The starting design is a nanobody that, as modelled, lays its CDR2 and part of its framework against a helical stretch of a bacterial Dabb family protein, while its CDR3 runs along the edge of a neighbouring strand. Every structure and binding outcome here comes from computation rather than measurement.

Target: MIQHIVLFRVKDGTPRELQQKACDRLEGLAGKIPGVRSLKAGLDIGVSGNFDFGLVAELDDQAALDRFSTDAGHLDVAYWILEFREEIAILDIAR

Starting nanobody: DVQLQASGGGSVQAGGSLRLSCVASQNISDNWVLGWYRQVPGSQRERVALIHKGEIRYAGSVEGRFTISRDNAKNSIYLQMNNLKPEDSAVYYCRALHNKSYWGQGTQVTVSS

In silico complex, binder last:
């Protein structure tokens, strides 16, 4: 199993409502991609210096990660996030 | 840190063509998201083209007329602009994203009727 962790930092002035919409769209991918067991996303609690929102996905294996990374629905969301995203950090943990 | 140098802008008549180039200061790989954006004064910057691995996306207003491409050996991103219209007049910016976003300084495109 792979735990896929992604953190996003947004452009200054990005509405919190837009960030929540990003979380909702990311969570909406759960159950639509084979091998994605779960996907949870949420806003930071507002600690200065932290990233602004992020996700944790539980994936079956490397093949599931590859399917997730190339899925058209996921890419639509990811490329839309690029319009207000300044920074991303990714960590994939083998379990 | 990555610096991007955009060039190739200029003035053309409607129906004409231009080729924009953007050179990165270091190696860029297929994992990077590369794009071209444009901005007219008083408006937000809009994405016109994106290339990432095997994905290419265009804004509807430029699809069929513009072609984005990359040459990793030259650390370069290109935008071929054909059948230009006056509404394509803008400052064009290249963008490269890995974990952070980097922007070129822009190149002016002016299309006259």
């Amino acid at each position: 199993m792979i735990q896929h962790i992604v953190l996003f930092r947004v452009k200054d002035g990005t509405p919190r409502e837009l960030q929540q919409k990003a979380c909702d769209r990311l969570e909406g991918l759960a159950g639509k991609i084979p091998g994605v067991r779960s996907l949870k996303a949420g806003l930071d609690i507002g600690v200065s210096g932290n990233f602004d929102f992020g996700l944790v996905a539980e994936l079956d294996d490397q093949a599931a990660l590859d399917r997730f990374s190339t899925d058209a629905g996921h890419l639509d969301v990811a490329y839309w996030i690029l319009e207000f995203r300044e920074e991303i950090a990714i960590l994939d943990i083998a379990r | 840190d990555v610096q991007l140098q955009a060039s190739g802008g200029g003035s053309v008549q409607a129906g004409g063509s231009l080729r924009l180039s953007c050179v990165a200061s270091q190696n860029i790989s297929d994992n990077w998201v590369l794009g071209w954006y444009r901005q007219v004064p008083g408006s937000q910057r809009e994405r016109v083209a994106l290339i990432h691995k095997g994905e290419i996306r265009y804004a509807g207003s430029v699809e069929g007329r513009f072609t984005i491409s990359r040459d990793n050996a030259k650390n370069s991103i290109y935008l071929q602009m054909n059948n230009l219209k006056p509404e394509d007049s803008a400052v064009y910016y290249c963008r490269a994203l890995h974990n952070k976003s980097y922007w070129g300084q822009g190149t002016q495109v002016t299309v006259s009727s």

Residues are numbered sequentially along each chain, not by an antibody scheme. The binder's L50, H52, E55 and R57 surround target Y79, and R57 also forms a salt bridge with target D76. Framework residues Y37 and R47 hold target E83, while V33 and L97 pack against target L82. In CDR3, R95 hydrogen-bonds to the target backbone at L82 and R85, K100 rests on target E87, and the backbone at 98, 99 and 101 bonds to target R85, I88 and E86. Each step changes the working design, the best nanobody so far, and is compared with it.

Would L50Y+R95W+L97I+S101D be a gain or a loss for binding? A predicted loss. The variant has no reliable pose, so its contacts are unknown. Tyrosine may crowd target Y79 where CDR2's leucine fits, and tryptophan may be a poor substitute for the hydrogen-bonding arginine in CDR3. The starting design stays.

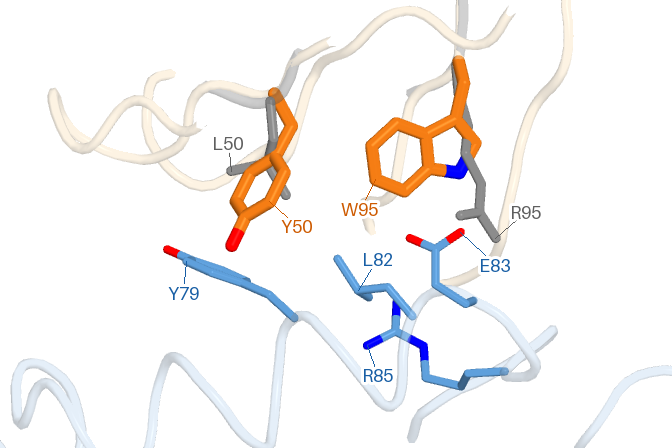
R95W and L50Y overlaid on the earlier pose near target Y79, L82, E83 and R85, with old side chains gray, new ones orange and target residues blue. Throughout, dashed lines are the polar contacts of just the one model drawn; the description keeps to bonds found in a majority of the models.

True or false: L50F+L97F+K100R+S101P would outperform the working design. False, it is predicted to fall far short, and its placement is uncertain. Proline removes the backbone NH at 101, which could upset pairing with target E86, though any of the four changes may contribute.

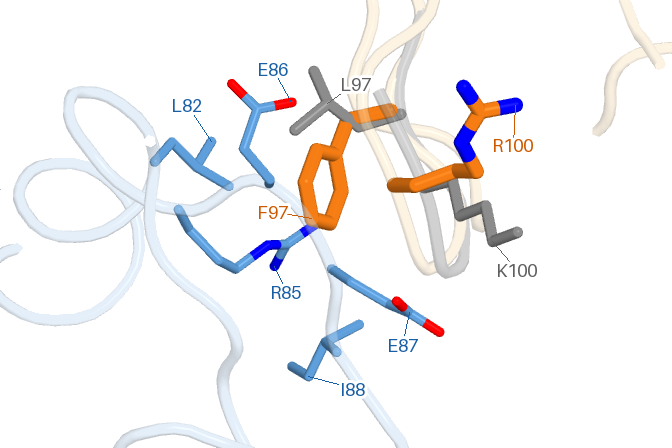
L97F and K100R overlaid on the earlier pose near target L82, R85 and E87.

Is R95K+L97F neutral as far as binding goes? No, it is predicted to be beneficial. F97 takes over the packing against target L82, offering that leucine a broader nonpolar face. K95 loses arginine's backbone bonds and sits near the like-charged target K11. Phenylalanine therefore seems the likelier source of the gain, although it is not tested alone. Both changes enter the working design.

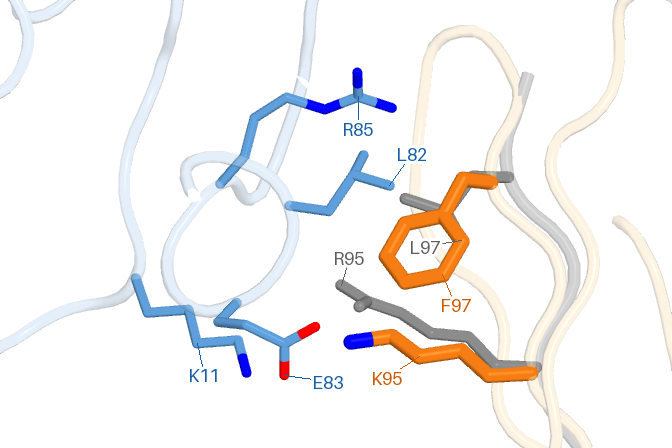
R95K and L97F beside target K11, L82, E83 and R85.

Does H52N+K95R+H98S+N99S weaken binding? No, the prediction is that it strengthens it. The restored R95 is still near target K11 but now forms a salt bridge with target E83, a plausible reason for the gain. N52 keeps histidine's hydrogen bond and packing with target Y79, and the serines keep the backbone bonds to target R85 and I88. All four changes are carried forward.

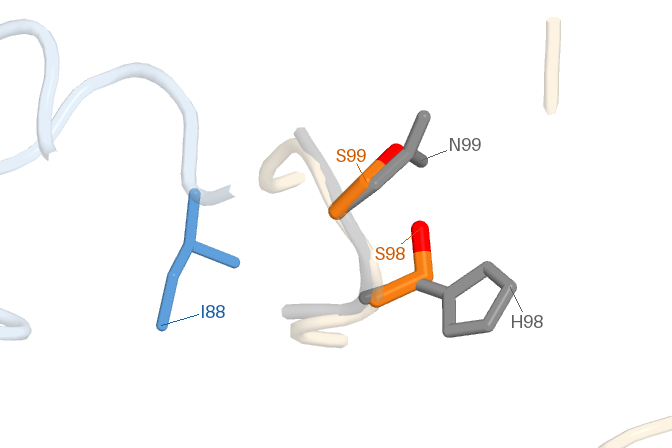
N99S and H98S with target I88.

Would F97M+K100R bring a gain or a loss? A large predicted loss. M97 still touches target L82, R100 adds a salt bridge to target E87, and R95 trades its closeness to target K11 for a backbone bond to L82. These contacts look favorable and do not explain the result. The pair is dropped.

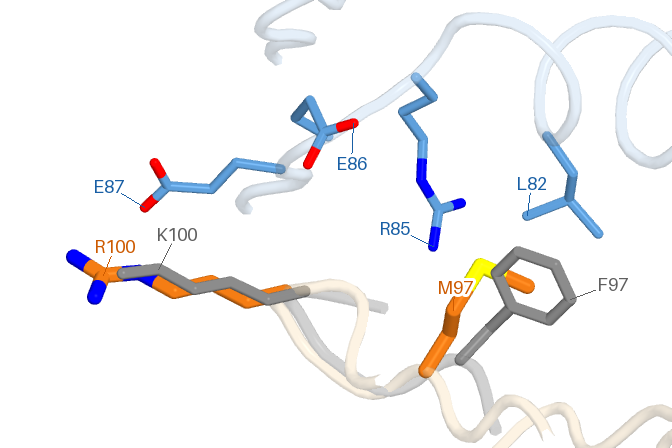
K100R and F97M beside target L82, E86 and E87.

True or false: L50I+R95V+K100N would bind better than the working design. False, it is expected to do far worse. I50 still meets target Y79, but valine cannot replace R95's salt bridge to target E83, and N100 only grazes the strand. Y37 also loses its bond to E83, while R47 and E55 lose packing on the helix. Stripping two partners from that glutamate is probably costly.

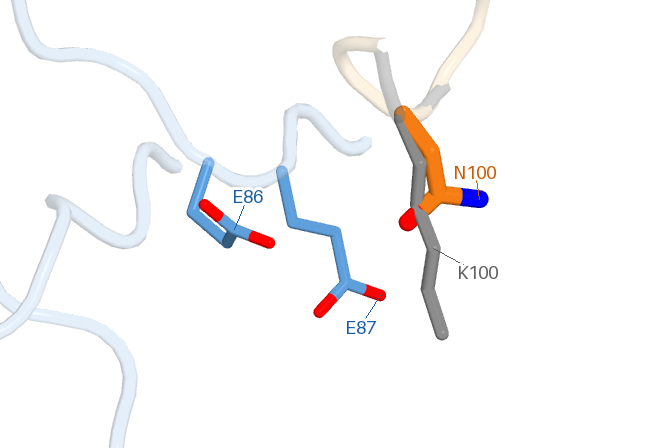
K100N beside target E86 and E87.

Is R95G+F97Y+S99P+S101P a neutral change? No, it is predicted to be strongly detrimental, and no dependable pose emerges. Glycine gives up the charge facing target E83. The prolines cannot donate backbone hydrogen bonds, so they probably suit the strand edge around target I88 poorly.

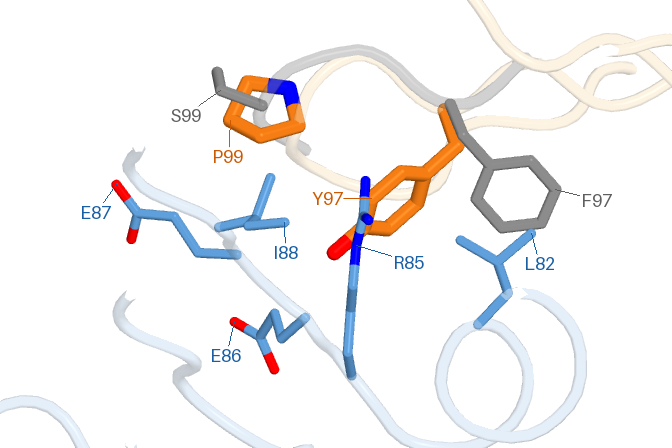
F97Y and S99P overlaid on the earlier pose near target L82, E87 and I88.

Does N52H+F97V+S98D+S99R weaken binding? No, predicted binding looks about the same. H52 and V97 keep their contacts with target Y79 and L82. The backbone bonds at 98 and 99 survive very different side chains, and R99 adds packing on target I88 and I90. R95 gains a backbone bond to target L82 and clears K11, while R47 loses packing on Y79. Gains and losses may cancel, and the working design stands.

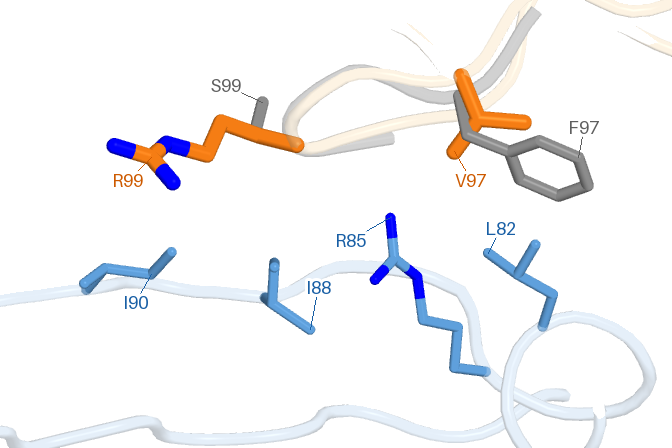
S99R and F97V beside target L82, I88 and I90.

Is N52S+F97I a gain or a loss? The models give a large loss. Serine keeps the hydrogen bond to target Y79 but no longer packs against it. I97 still reaches target L82, while Y37 loses packing on target E83. A hydrogen bond alone may be too little at 52, although the change at 97 could share the cost.

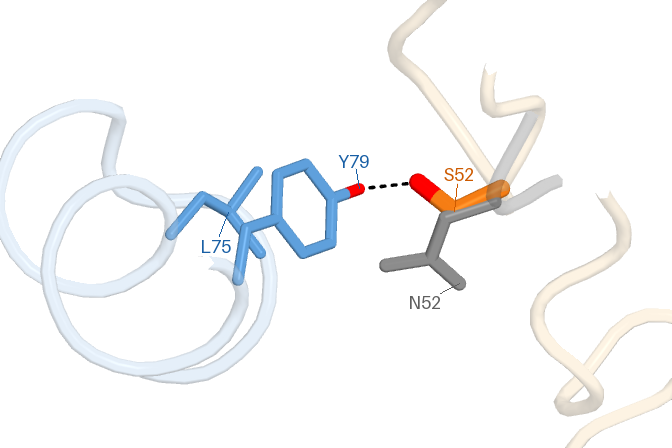
N52S beside target L75 and Y79.

True or false: L50Y+R57F+F97Y+S99E would beat the working design. False, it is predicted to do much worse, with no trustworthy placement. Phenylalanine cannot reproduce R57's salt bridge to target D76, and new rings at both 50 and 57 may overfill the space around target Y79.

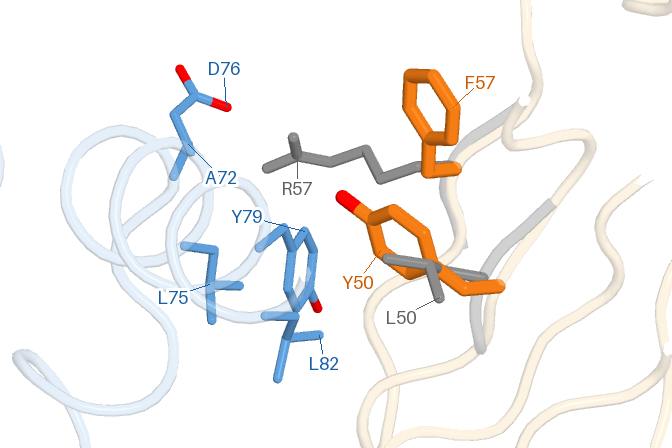
R57F and L50Y overlaid on the earlier pose near target D76, Y79 and L82.

Is E55Y+R57L neutral for binding? No, it is computed to be very detrimental. Y55 keeps glutamate's packing on target L75 and adds packing on Y79 and hydrogen bonds to D76 and Y79. V33 gains contact with Y79 as R47 loses packing there. L57 still lies against that ring, but the salt bridge to D76 is gone, suggesting that the new contacts cannot make up for the charge pair.

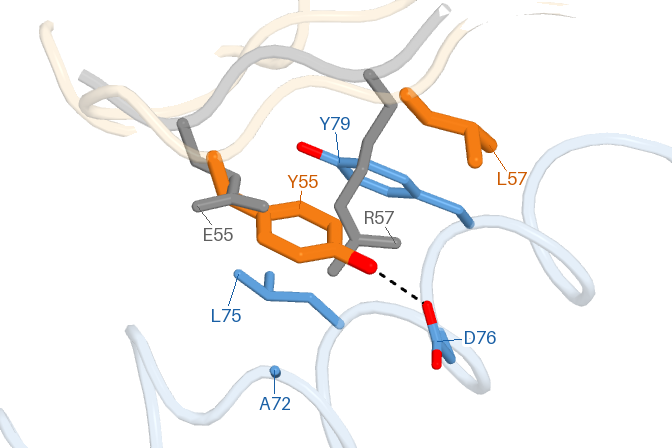
E55Y and R57L beside target L75, D76 and Y79.

Does E55I+S99L weaken binding? Yes, sharply, according to the prediction. I55 adds target T70 to the existing L75 contact, and L99 packs on target I88 while keeping its backbone bond. However, N52 stops packing on target Y79, as happened with serine there. That may matter more than the added nonpolar contact.

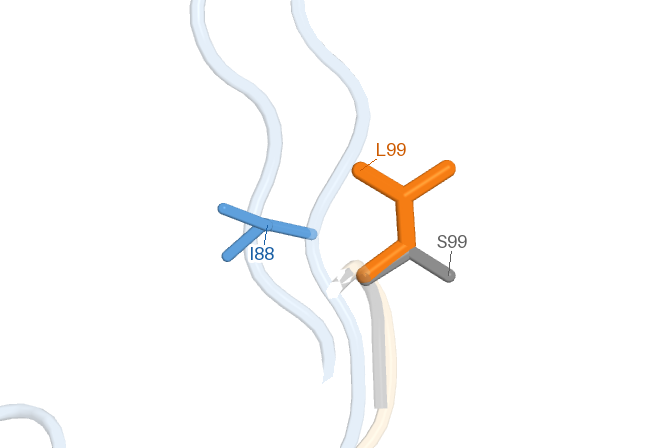
S99L beside target I88.

Would L34V+N52H+E55D+F97V be a gain or a loss? A predicted loss. CDR1 position 34 makes no lasting contact before or after. H52 and V97 keep their partners, D55 exchanges target L75 for packing and a hydrogen bond with Y79, and R95 again bonds to the target backbone and clears K11. The contacts leave the decline unexplained, and none of these changes is kept.

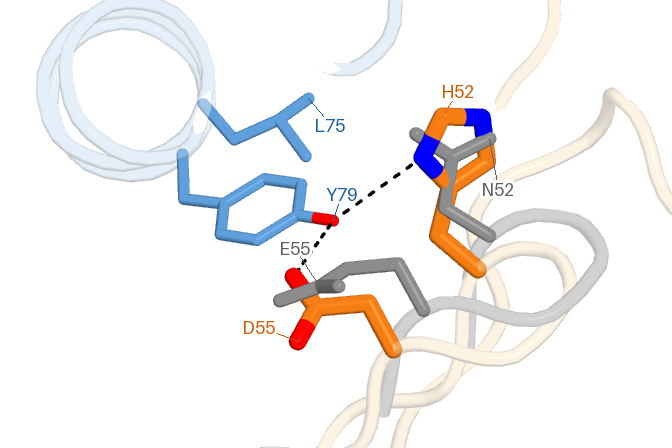
N52H and E55D beside target L75 and Y79.

True or false: V33I+G54D+E55D would outperform the working design. True, it is predicted to bind better. In CDR1, V33 only brushes target Y79 and L82, whereas the larger isoleucine packs on both. D55 keeps target L75 this time and adds packing and a hydrogen bond with Y79. Position 54 stays out of steady contact. A closer fit around the tyrosine is the likely benefit, and all three changes join the working design.

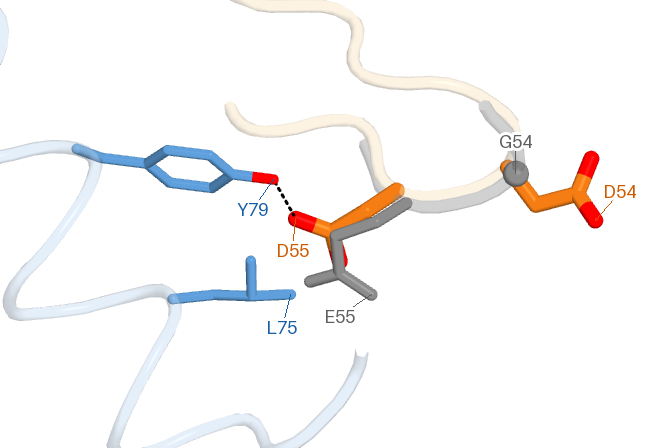
E55D and G54D near target L75 and Y79.

Is D55L+R57K+R95L+S99I a neutral change? No, it is expected to be highly detrimental, and the pose is unresolved. The leucines cannot supply the side-chain hydrogen bond to target Y79 or the salt bridge to target E83. Lysine keeps the charge at 57 but may not match arginine's reach toward target D76.

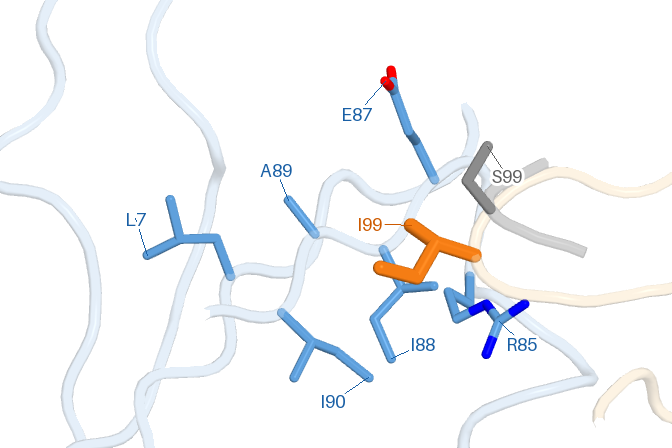
S99I overlaid on the earlier pose near target E87, I88 and I90.

Does L50F+F97L weaken binding? Yes, the predicted drop is large. F50 still packs on target Y79, but L97 makes only glancing contact with target L82 and R85. R95 trades its E83 salt bridge for a backbone bond to L82, and S98 loses its bond to target R85 as S101 gains one to target E86. CDR3 appears to settle less favorably, though either change could be the cause.

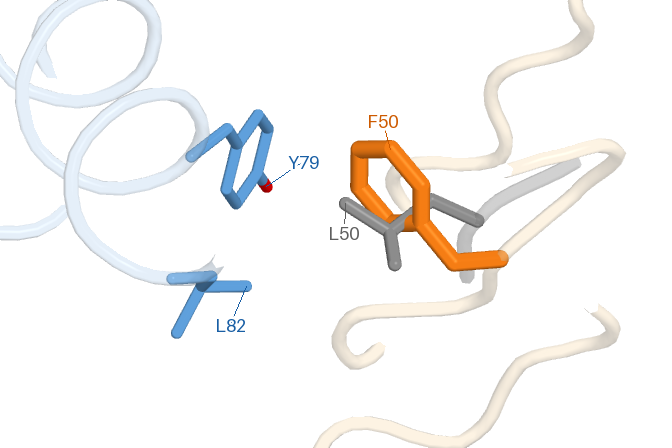
L50F beside target Y79 and L82.

Would I33V+N52S+R57L+R95L be a gain or a loss? A large predicted loss, with no convincing pose. The changes shrink two side chains that pack on target Y79 and remove the arginines paired with target D76 and E83, which probably leaves too little to anchor the nanobody.

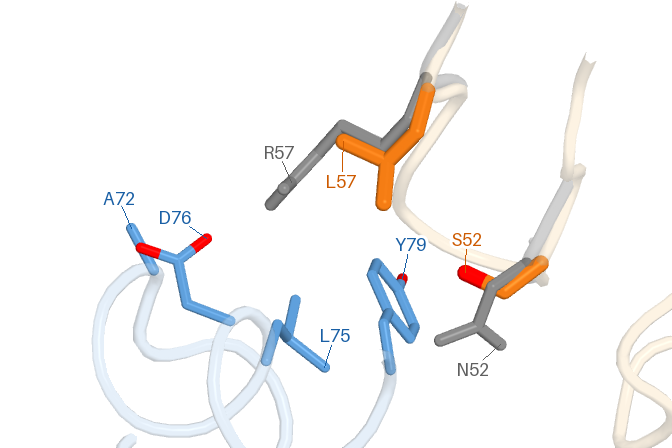
R57L and N52S overlaid on the earlier pose near target L75, D76 and Y79.

True or false: I33D+N52S+R57K+F97L would improve on the working design. False, it is predicted to be far weaker and cannot be placed with confidence. Aspartate puts a charge where isoleucine covers target Y79 and L82, a likely mismatch, and the other three changes also reduce side chains at that patch.

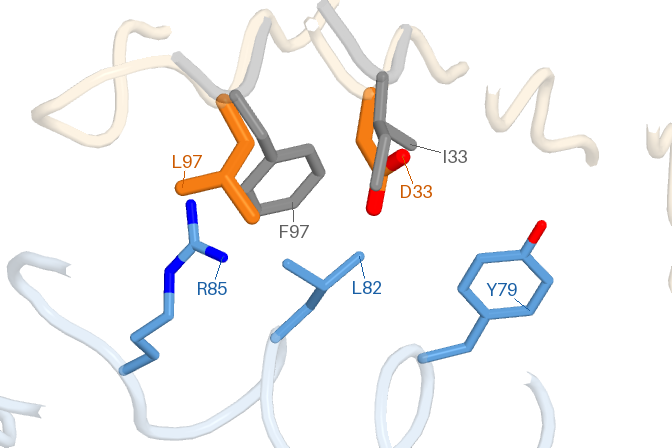
F97L and I33D overlaid on the earlier pose near target Y79, L82 and R85.

Is N52P+D55E+R57N neutral for binding? No, it is predicted to be severely detrimental, and its pose is uncertain. All three positions are in CDR2 and touch target Y79. Proline lacks asparagine's hydrogen-bonding side chain and may distort the loop, while N57 has no charge to offer target D76.

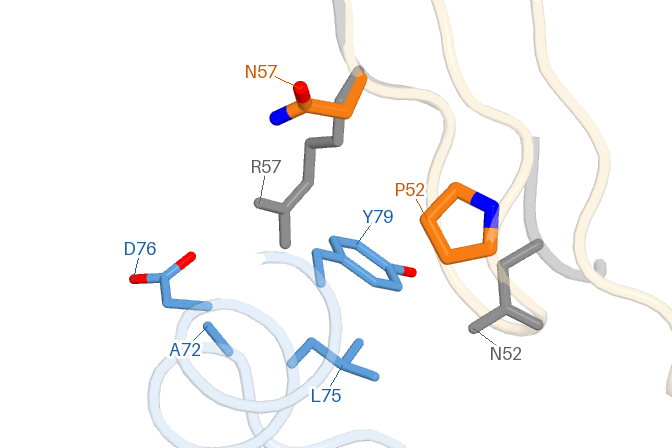
R57N and N52P overlaid on the earlier pose near target L75, D76 and Y79.

The best design overall is the one reached with V33I+G54D+E55D. It differs from the start by V33I+H52N+G54D+E55D+L97F+H98S+N99S, has a confidently modelled interface and is predicted to bind far better.

Final nanobody: DVQLQASGGGSVQAGGSLRLSCVASQNISDNWILGWYRQVPGSQRERVALINKDDIRYAGSVEGRFTISRDNAKNSIYLQMNNLKPEDSAVYYCRAFSSKSYWGQGTQVTVSS

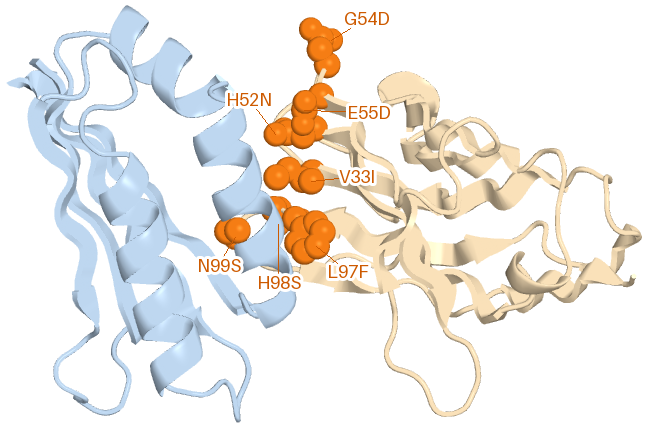
The final complex, with the target pale blue, the binder pale orange and side chains that differ from the start as orange spheres.

The predictions favor a binder that encloses target Y79 and L82 and pairs with the acids beside them. The preferred set is isoleucine at 33, leucine at 50, asparagine at 52, aspartate at 55 and phenylalanine at 97, although histidine at 52 and valine at 97 appear together in one tie. R57 supplies the charge for target D76, while R47 and R95, helped by Y37, engage target E83. Along the strand, the backbone at 98 and 99 makes the hydrogen bonds, small serines suffice, and K100 rests on target E87.

The predictions disfavor replacing L50, R57 or K100, removing the positive charge at 95, shrinking 52 to serine, and putting proline in the strand-pairing part of CDR3. Because changes always come in groups, these are trends rather than isolated effects. Extra contacts do not reliably raise predicted binding, and the favored designs preserve the charge pairs while fitting closely around the target's tyrosine.